Designing a minibinder against a trypanosomatid DUF1935 protein

A tyrosine marked one end of the binding site on this DUF1935 domain-containing protein from Trypanosomatidae. It sat on a target strand that paired, backbone to backbone, with the fourth strand of a 68-residue minibinder, whose helix lay alongside. The structures and the effects on binding described here are a prediction model's presumably reasonable guesses, and none was measured.

Target sequence: MGCGASNVEDKPDKIVFKNGKPKFSYTTISPCFKDKGNGLLFLMKHTKKQTWAYYNDTTEYEMHVKVTFGQHSAIRALGKTSITQQDDDGSYVASVVVYPLETVLFIEGKDDGYSANVDALNLSDEYRAMQAEKEAGKKKKK

Starting binder: VDDVIEITLPDGSVLRFDESEPLPESLVLDVVVPGRSLRIEYHGSPDPETSRRLARRALREFAARARQ

Folding the sequences together gives this model.
């Protein structure tokens, strides 16, 4: 639906995906790591639906996302996101892990301020084993 | 209960945040080392007290993760 999604950019920075495509219809998109690669992880928002999603455009990192929302936020978790309200200040902590080439829905609603902490970690041994199995199964596709 | 939060980055530089100063509307901090990248992004609330709590929590979590 988005007309070439990001083809009409007014900013000097361009969004270039290297390994896949996000499975989310966004109205805004921003790279999470502006000084590393193409941005690696992308935060996507759909303004009308008030929905946030993440897309991991890497093959080498699993992204551990933790966002703390202000206490007056009216949000709910989507997909595999977990949310816990903090006893001390009433803020909401939302967490999700985004694996390589995965698009995950994150939250829906209206935030009242937030702080996002993203940790790009090396892939787990379990994930690497799953990738090796898939690679062996598709070696004749070329 | 510190008024100043200091974060030592892997390259030896130090980031300082004075909790008694007015908060910026937004802030982004990145630490990039081989095999790991950490990022904090902060966007304030119209409520100043909410913004202060968010910033404090974000910076303390960032400092804790940067030591690992």
């Amino acid at each position: 639906m988005g007309c070439g999604a990001s083809n009409v950019e007014d900013k000097p920075d361009k969004i270039v995906f290297k390994n896949g495509k996000p499975k989310f219809s966004y109205t805004t998109i921003s790279p999470c790591f502006k000084d590393k690669g193409n941005g690696l992880l992308f935060l996507m928002k759909h303004t009308k639906k008030q929905t946030w999603a993440y897309y991991n455009d890497t093959t080498e990192y699993e992204m551990h996302v933790k966002v703390t929302f202000g206490q007056h936020s009216a949000i709910r978790a989507l997909g595999k996101t977990s949310i816990t309200q903090q006893d001390d200040d009433g803020s909401y902590v939302a967490s999700v892990v985004v694996y390589p080439l995965e698009t995950v829905l994150f939250i829906e609603g209206k935030d009242d301020g937030y702080s996002a902490n993203v940790d790009a970690l090396n892939l787990s041994d379990e994930y690497r084993a799953m990738q090796a199995e898939k690679e062996a199964g598709k070696k004749k596709k070329k | 209960v510190d008024d100043v939060i200091e974060i030592t980055l892997p390259d030896g530089s130090v980031l300082r945040f004075d909790e008694s100063e007015p908060l910026p509307e937004s802030l982004v901090l990145d630490v990039v080392v081989p095999g790991r990248s950490l990022r904090i992004e902060y966007h304030g609330s119209p409520d100043p007290e909410t913004s202060r709590r968010l910033a404090r929590r974000a910076l303390r979590e960032f400092a804790a993760r940067a030591r690992q």

In the starting design, binder residues 37, 39, 41 and 43 formed backbone hydrogen bonds with the target's A120, V118, A116 and Y114. On the helix, L54 rested among the target's T68, F69, G70, G113 and Y114, while E61 and R65 made salt bridges to the target's K66 and D119. Each new design was made by mutating the incumbent, the best binder so far, and was then compared with it.

1. R39L with G44A was predicted to improve binding. On the pairing strand, R39 had hydrogen-bonded to the backbone of the target's C32, but its positive charge lay near the target's K34. Leucine gave up that bond, kept contact with the target's C32 and F33, and added packing against V118. A neutral side chain plausibly suited this hydrophobic patch better, though its effect was not isolated from that of A44, which like the glycine only grazed the target's G113. Both mutations were kept.

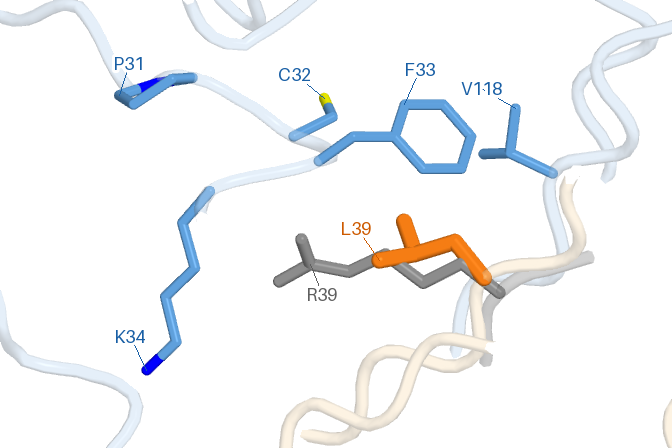
R39L near the target's C32, F33, K34 and V118, with the old side chain in gray, the new one in orange and target residues in blue. Each close-up shows one of several predicted models, with close polar atoms joined by dashes; the text counts only contacts that most of the models share.

2. The combination of L27A, S45T and A58Y ranked far lower, and the model could not place the binder reliably. L27 had been peripheral, the loop residue S45 had hydrogen-bonded to the target's D112, and A58 on the helix had made a backbone hydrogen bond to the target's N117. Tyrosine may have been hard to fit so near the target's strand, but any of the mutations could have been responsible.

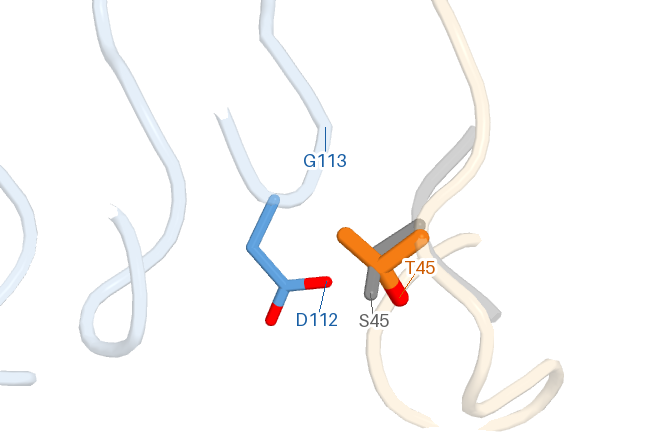
S45T beside the target's D112 and G113.

3. E41L and L54Q together were predicted to bind much more weakly. No dependable complex emerged. E41 had lain against the target's Y114 and hydrogen-bonded to it, while L54 had filled the space between that tyrosine and the target's T68 to G70. Glutamine probably made a poor substitute in a spot suited to nonpolar packing, although the loss of E41 may also have counted.

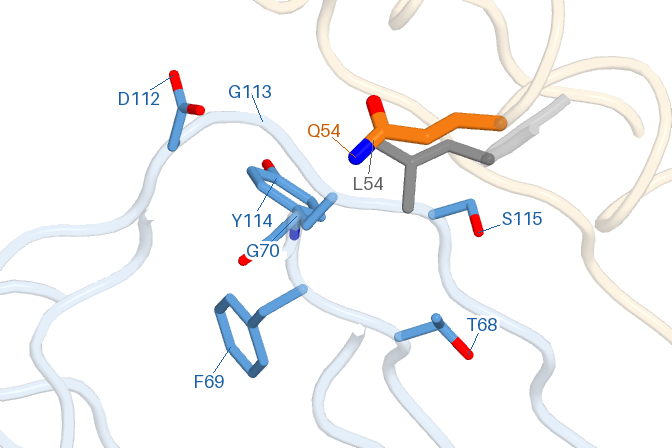
L54Q among the target's T68, F69, G70, G113 and Y114.

4. With S37I, I40M and H43V, the design ranked higher. Isoleucine preserved the serine's contacts with the target's F33 and K36 and its backbone bond to A120, and added packing against the target's Y61 and A120. V43 lost the histidine's extra hydrogen bond to the target's Y114 but still paired with it and leaned on it. M40, like I40, hardly met the target. Isoleucine and valine both favor strands, which may have helped along with the wider packing. All three mutations were carried forward.

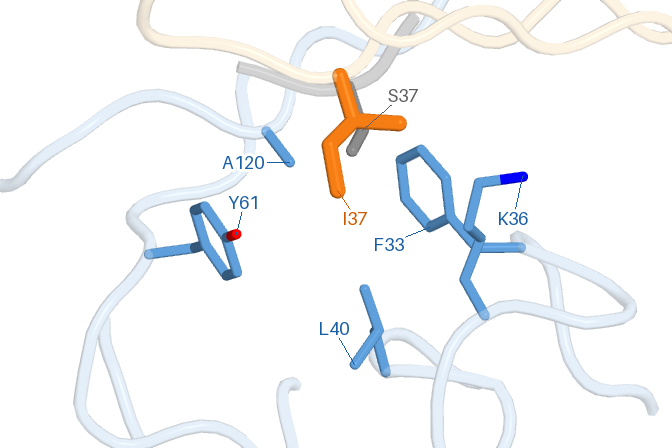
S37I with the target's F33, K36, L40, Y61 and A120.

5. E41D plus L54K was strongly disfavored by the calculation, which settled on no trustworthy arrangement. Aspartate shortened the side chain that had reached the target's Y114. Lysine brought a charge to where leucine had nestled against the target's T68, G70 and G113, and shielding a charge from water is usually costly.

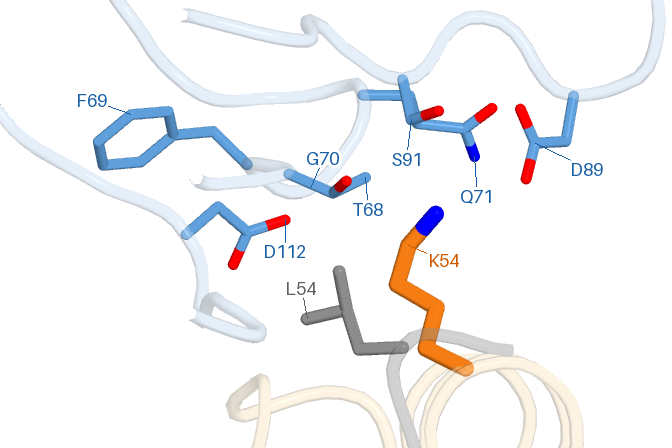
L54K near the target's T68, G70, Q71, D89 and D112.

6. A44S, L54Y and A58R were predicted to impair binding severely. The binder's position again became uncertain, leaving no new contacts to interpret. A44 had only skimmed the target's G113, but L54 and A58 both held the helix against the target's strand, near S115 and N117. Enlarging both at once may have crowded that junction.

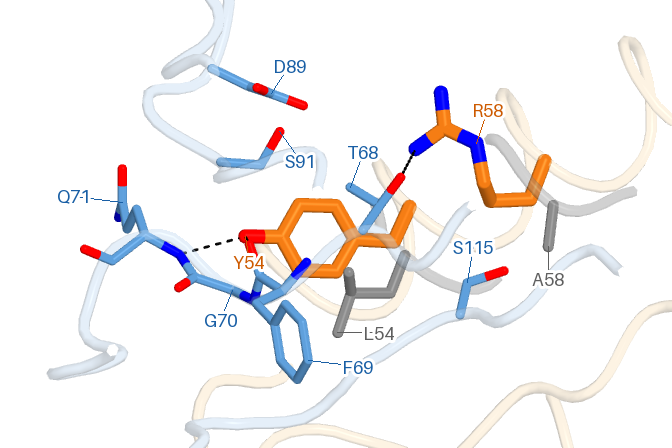
L54Y and A58R near the target's T68, F69, G70 and S115.

7. The design carrying M40D and E61K was predicted to bind far worse. On the strand, D40 gained a hydrogen bond to the target's N117, and on the helix, K61 found one to the target's T68. However, E61's salt bridge to the target's K66 and its packing against K66 and N117 were gone. The charge reversal was a likely cause, though replacing methionine with an acid could also have destabilized the binder.

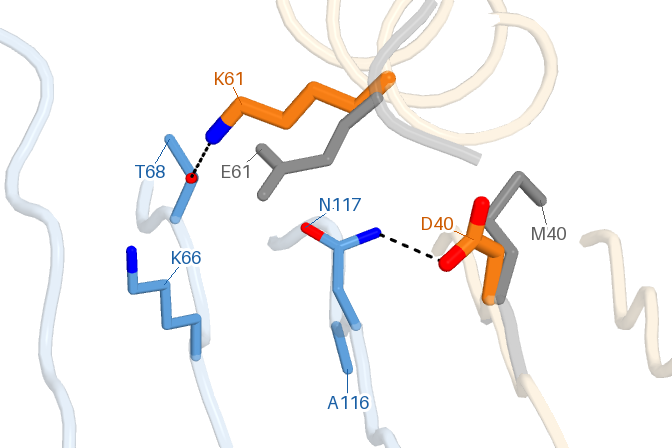
E61K and M40D with the target's K66, T68, A116 and N117.

8. R36K, L38E and V43I left predicted binding about the same. Along the pairing strand, lysine lay against the target's L121 as arginine had, and isoleucine reproduced valine's contacts with the target's Y114. E38 traded packing against the target's D119 for a potentially repulsive pairing of acids, with no evident net cost. The incumbent stayed.

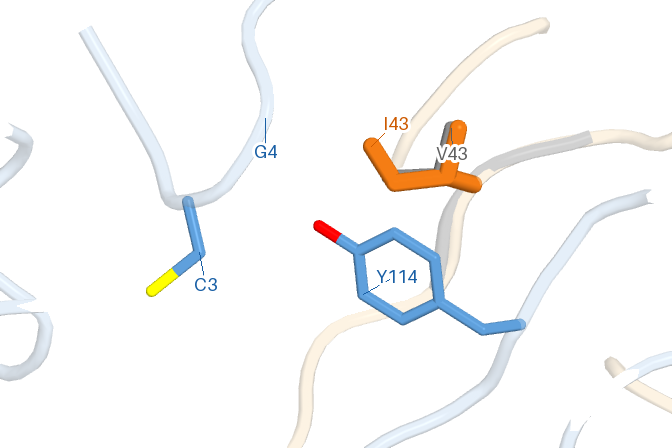
V43I beside the target's C3, G4 and Y114.

9. V32A combined with L54Q ranked lower. Alanine lost the valine's faint contact with the target's K36. This time the glutamine could be seen in a complex: it hydrogen-bonded to the backbone of the target's G113 but lacked leucine's packing against T68, G70, G113 and Y114. The binder's R53 also lost its bond to the target's Q71. The new polar contact apparently did not repay the lost packing.

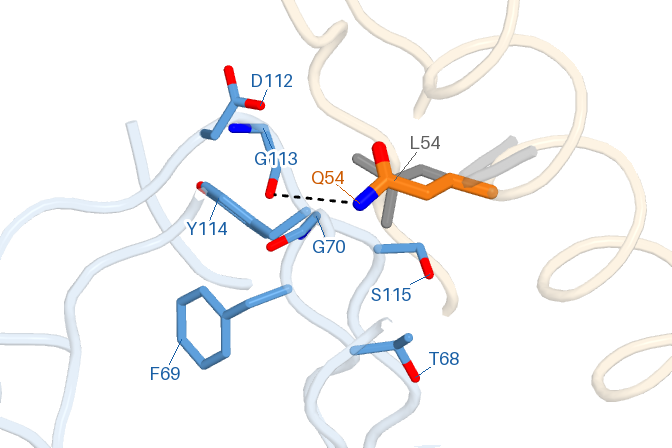
L54Q with the target's T68, G70, G113, Y114 and S115.

10. A55L, on its own, was favored by the calculation and joined the incumbent. Neither residue at this helix position made lasting contact with the target, and the binder's R53 even lost its hydrogen bond to the target's Q71. The contacts did not explain the gain, although leucine may have firmed up the binder's own fold.

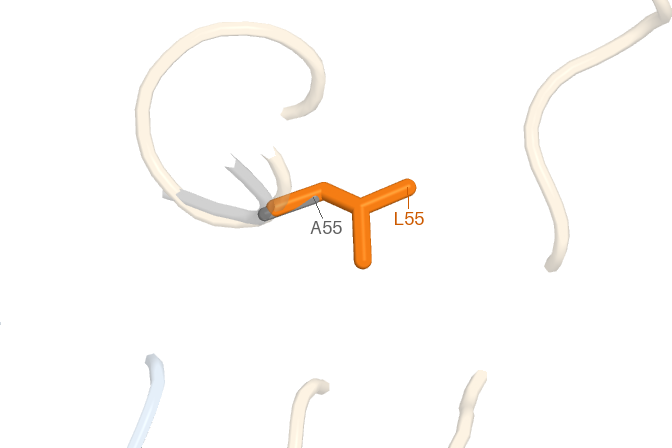
A55L, with no target residue close enough to be drawn.

11. R36D, L39I and R65T were predicted to weaken binding. I39 made the same contacts as leucine. D36 still touched the target's L121 but put a negative charge near the target's D119. Meanwhile, T65 on the helix lost arginine's salt bridge to that aspartate and its hydrogen bonds to the target's N117 and V118. The binder's I37 also slipped off the target's A120 side chain. Adding an acid and removing a base around D119 offered a plausible explanation.

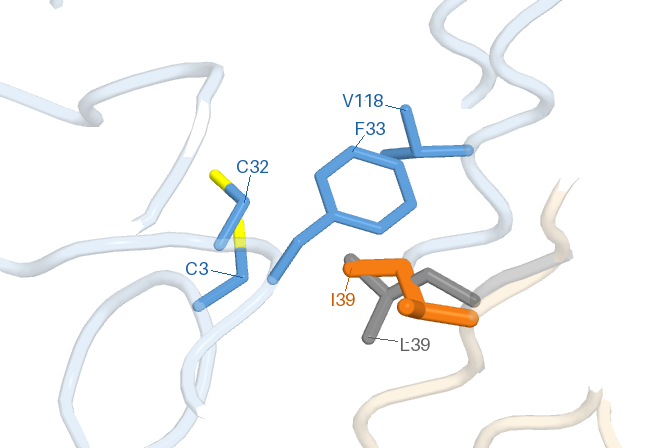
L39I against the target's C3, C32, F33 and V118.

12. Pairing R36L with R53T produced a design that ranked far lower and could not be docked with any certainty. R36 had rested on the target's L121, a seemingly good neighbor for leucine, and R53 on the helix had only brushed the target's Q71 and D89. Such modest contacts did not account for so large a drop.

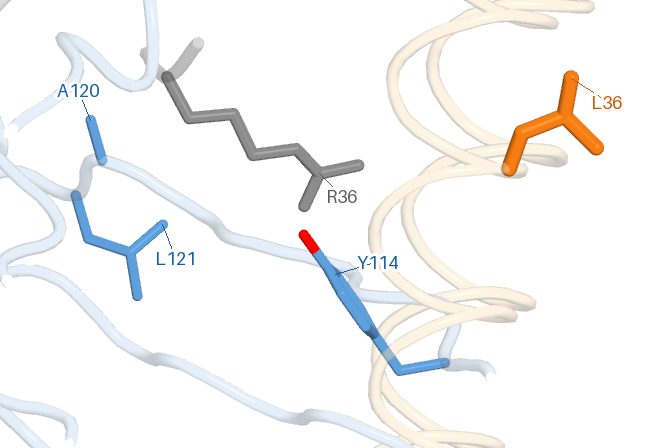
R36L, laid onto the earlier design's pose, near the target's Y114, A120 and L121.

13. V28S and P34G were predicted to make the binder bind more tightly. On the third strand, serine lightly touched the target's M1 and C32 as well as K34, which valine had grazed. Loop position 34 stayed clear of the target. Elsewhere, the binder's R65 settled against the target's D119, while hydrogen bonds from E41 to the target's Y114, and from E61 and R65 to its N117, disappeared. These mixed changes gave no clear reason for the gain. Both mutations were retained.

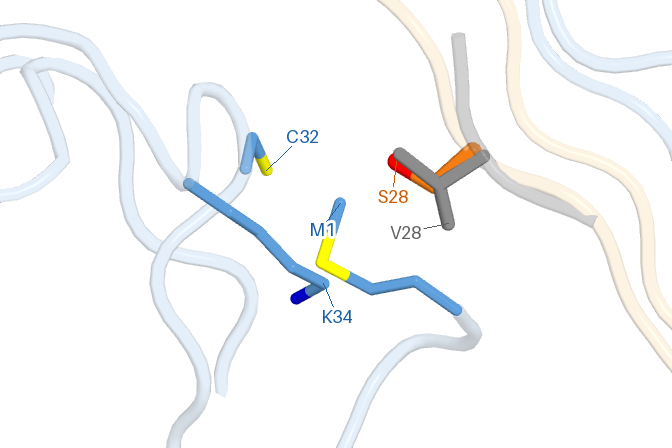
V28S near the target's M1, C32 and K34.

14. L29Q, V31T and A63G ranked higher and became part of the incumbent. Positions 29 and 31 on the third strand and 63 on the helix had no consistent contact with the target before or after. The only new feature, the binder's R65 approaching the similarly charged target K66, would hardly have helped, so any benefit was presumably indirect.

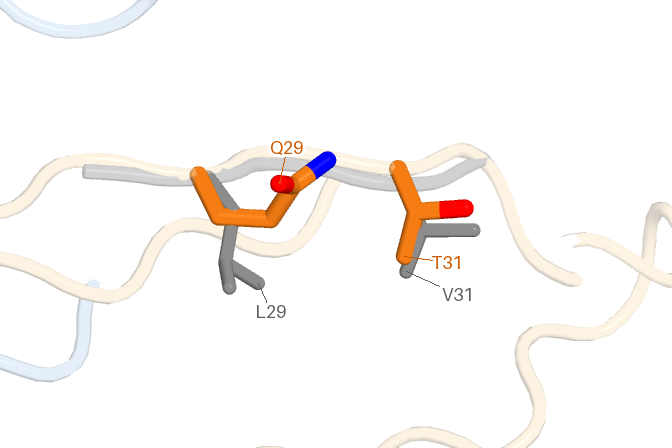
L29Q and V31T, with no target residue near enough to show.

15. The calculation heavily disfavored G35W with L39Y and gave no credible binding geometry. The loop glycine had sat at the fringe of the target's Y61, A120 and N122, and L39 had fitted against the target's C32, F33 and V118. Either aromatic side chain might have been too bulky, and tryptophan also removed the loop's glycine flexibility.

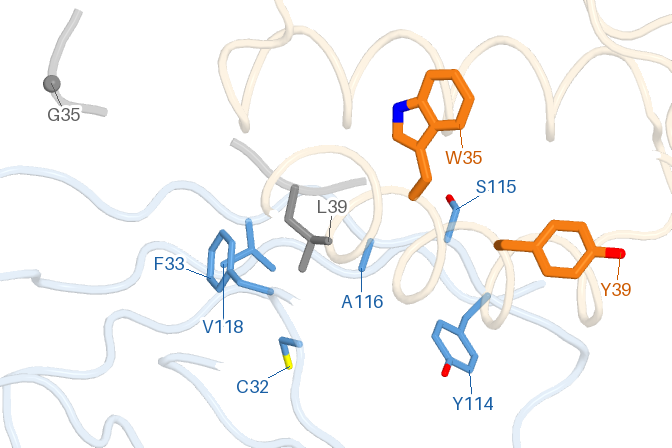
L39Y and G35W, laid onto the earlier design's pose, with the target's C32, F33, Y114, A116 and V118.

16. D2P, D30S and Y42F made little difference to the ranking and were not kept. Position 2 lay away from the interface, and F42 skimmed the target's Y114 and S115 just as tyrosine had. On the third strand, S30 gave up a salt bridge to the target's K36 but also escaped the target's acidic D35, effects that may have cancelled.

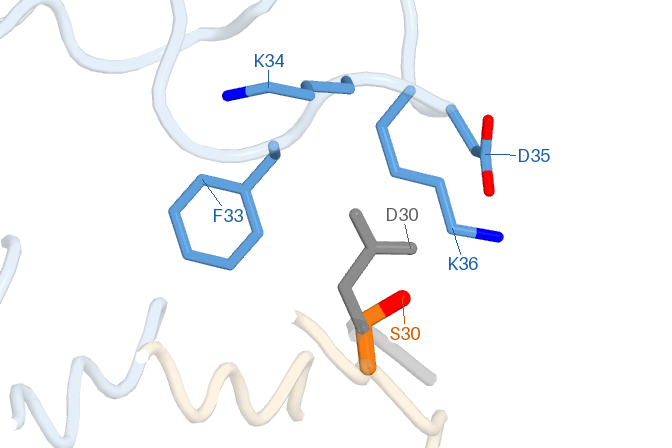
D30S near the target's F33, K34, D35 and K36.

17. S20R was predicted to bind about as well as the incumbent, which stayed in place. This loop position did not engage the target with either side chain. The binder's S45 lost its hydrogen bond to the backbone of the target's D112, as it had in design 16, without an apparent penalty.

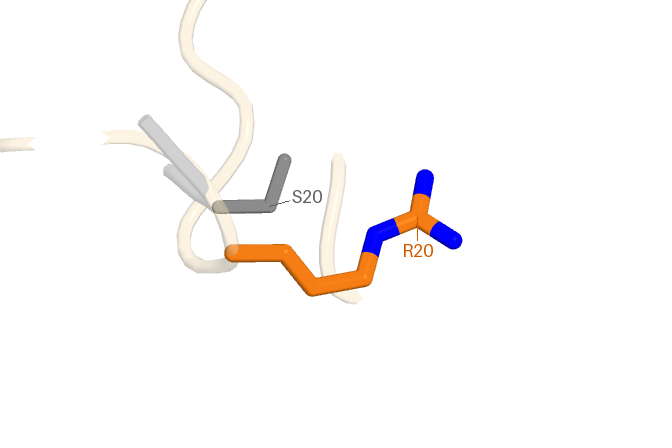
S20R, with no target residue within drawing range.

18. E41D together with A58R was predicted to bind worse. D41 kept the backbone pairing with the target's A116 and picked up contact with the target's C3. R58 hydrogen-bonded to the target's T68 and S115 and spread over S115 to N117, but it brought a positive charge near the target's K66, and the binder's E61 came away from the target's N117. Repulsion and crowding may have outweighed the added contacts. Both mutations were compatible with a modelled complex here, which suggested that the L54 replacements had contributed to the drops in designs 5 and 6.

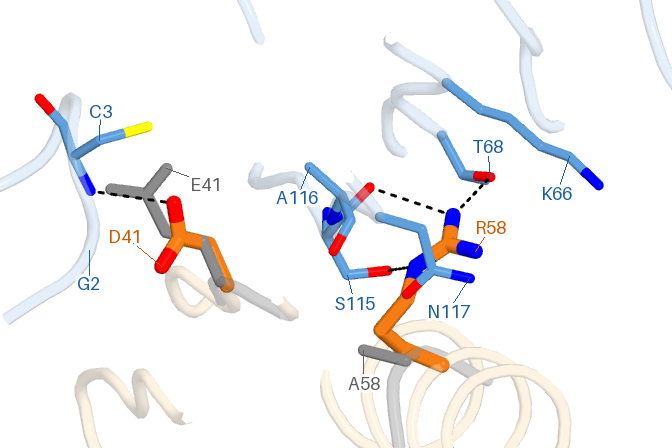
A58R and E41D with the target's C3, K66, T68, S115, A116 and N117.

Design 14 was the best overall. It ranked far higher than the starting binder, and its interface was predicted with confidence. It carried V28S, L29Q, V31T, P34G, S37I, R39L, I40M, H43V, G44A, A55L and A63G.

Final binder: VDDVIEITLPDGSVLRFDESEPLPESLSQDTVVGGRILLMEYVASPDPETSRRLLRRALREFGARARQ

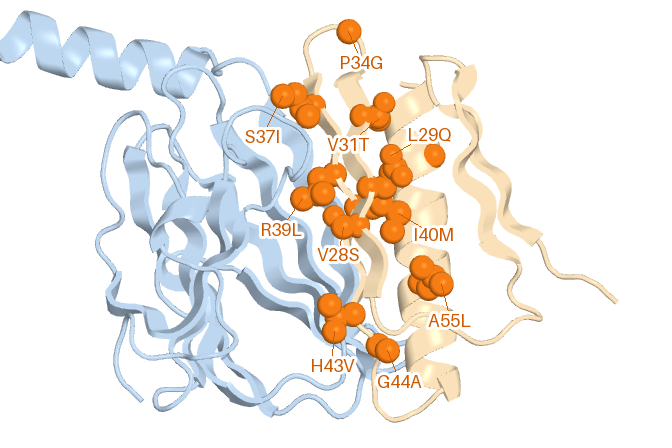
The final complex, with the target in pale blue, the binder in pale orange and the side chains that differ from the start as orange spheres.

For this target, the predictions favored a binder strand paired with the target's Y114 to A120 and bearing medium-sized hydrophobic side chains: isoleucine at 37 against the target's F33 and Y61, leucine at 39 against its C32, F33 and V118, and valine or isoleucine at 43 against its Y114. On the helix they favored leucine at 54, a small residue at 58, and charges that complemented the target, with E61 facing its K66 and R65 facing its D119. S45 and R53 added polar contacts with the target's D112 and D89. Several gains also came from positions with little or no target contact.

The predictions argued against polar, charged or aromatic replacements for L54, large side chains at 35, 39 and 58, a positive charge at 61, and an acid at 36 combined with loss of R65. Every design that changed E41 also ranked lower. These warnings all came from combined mutations, so they pointed to likely culprits without proving them. In designs 7, 9 and 18, new hydrogen bonds did not make up for what appeared to be poorer packing or mismatched charges.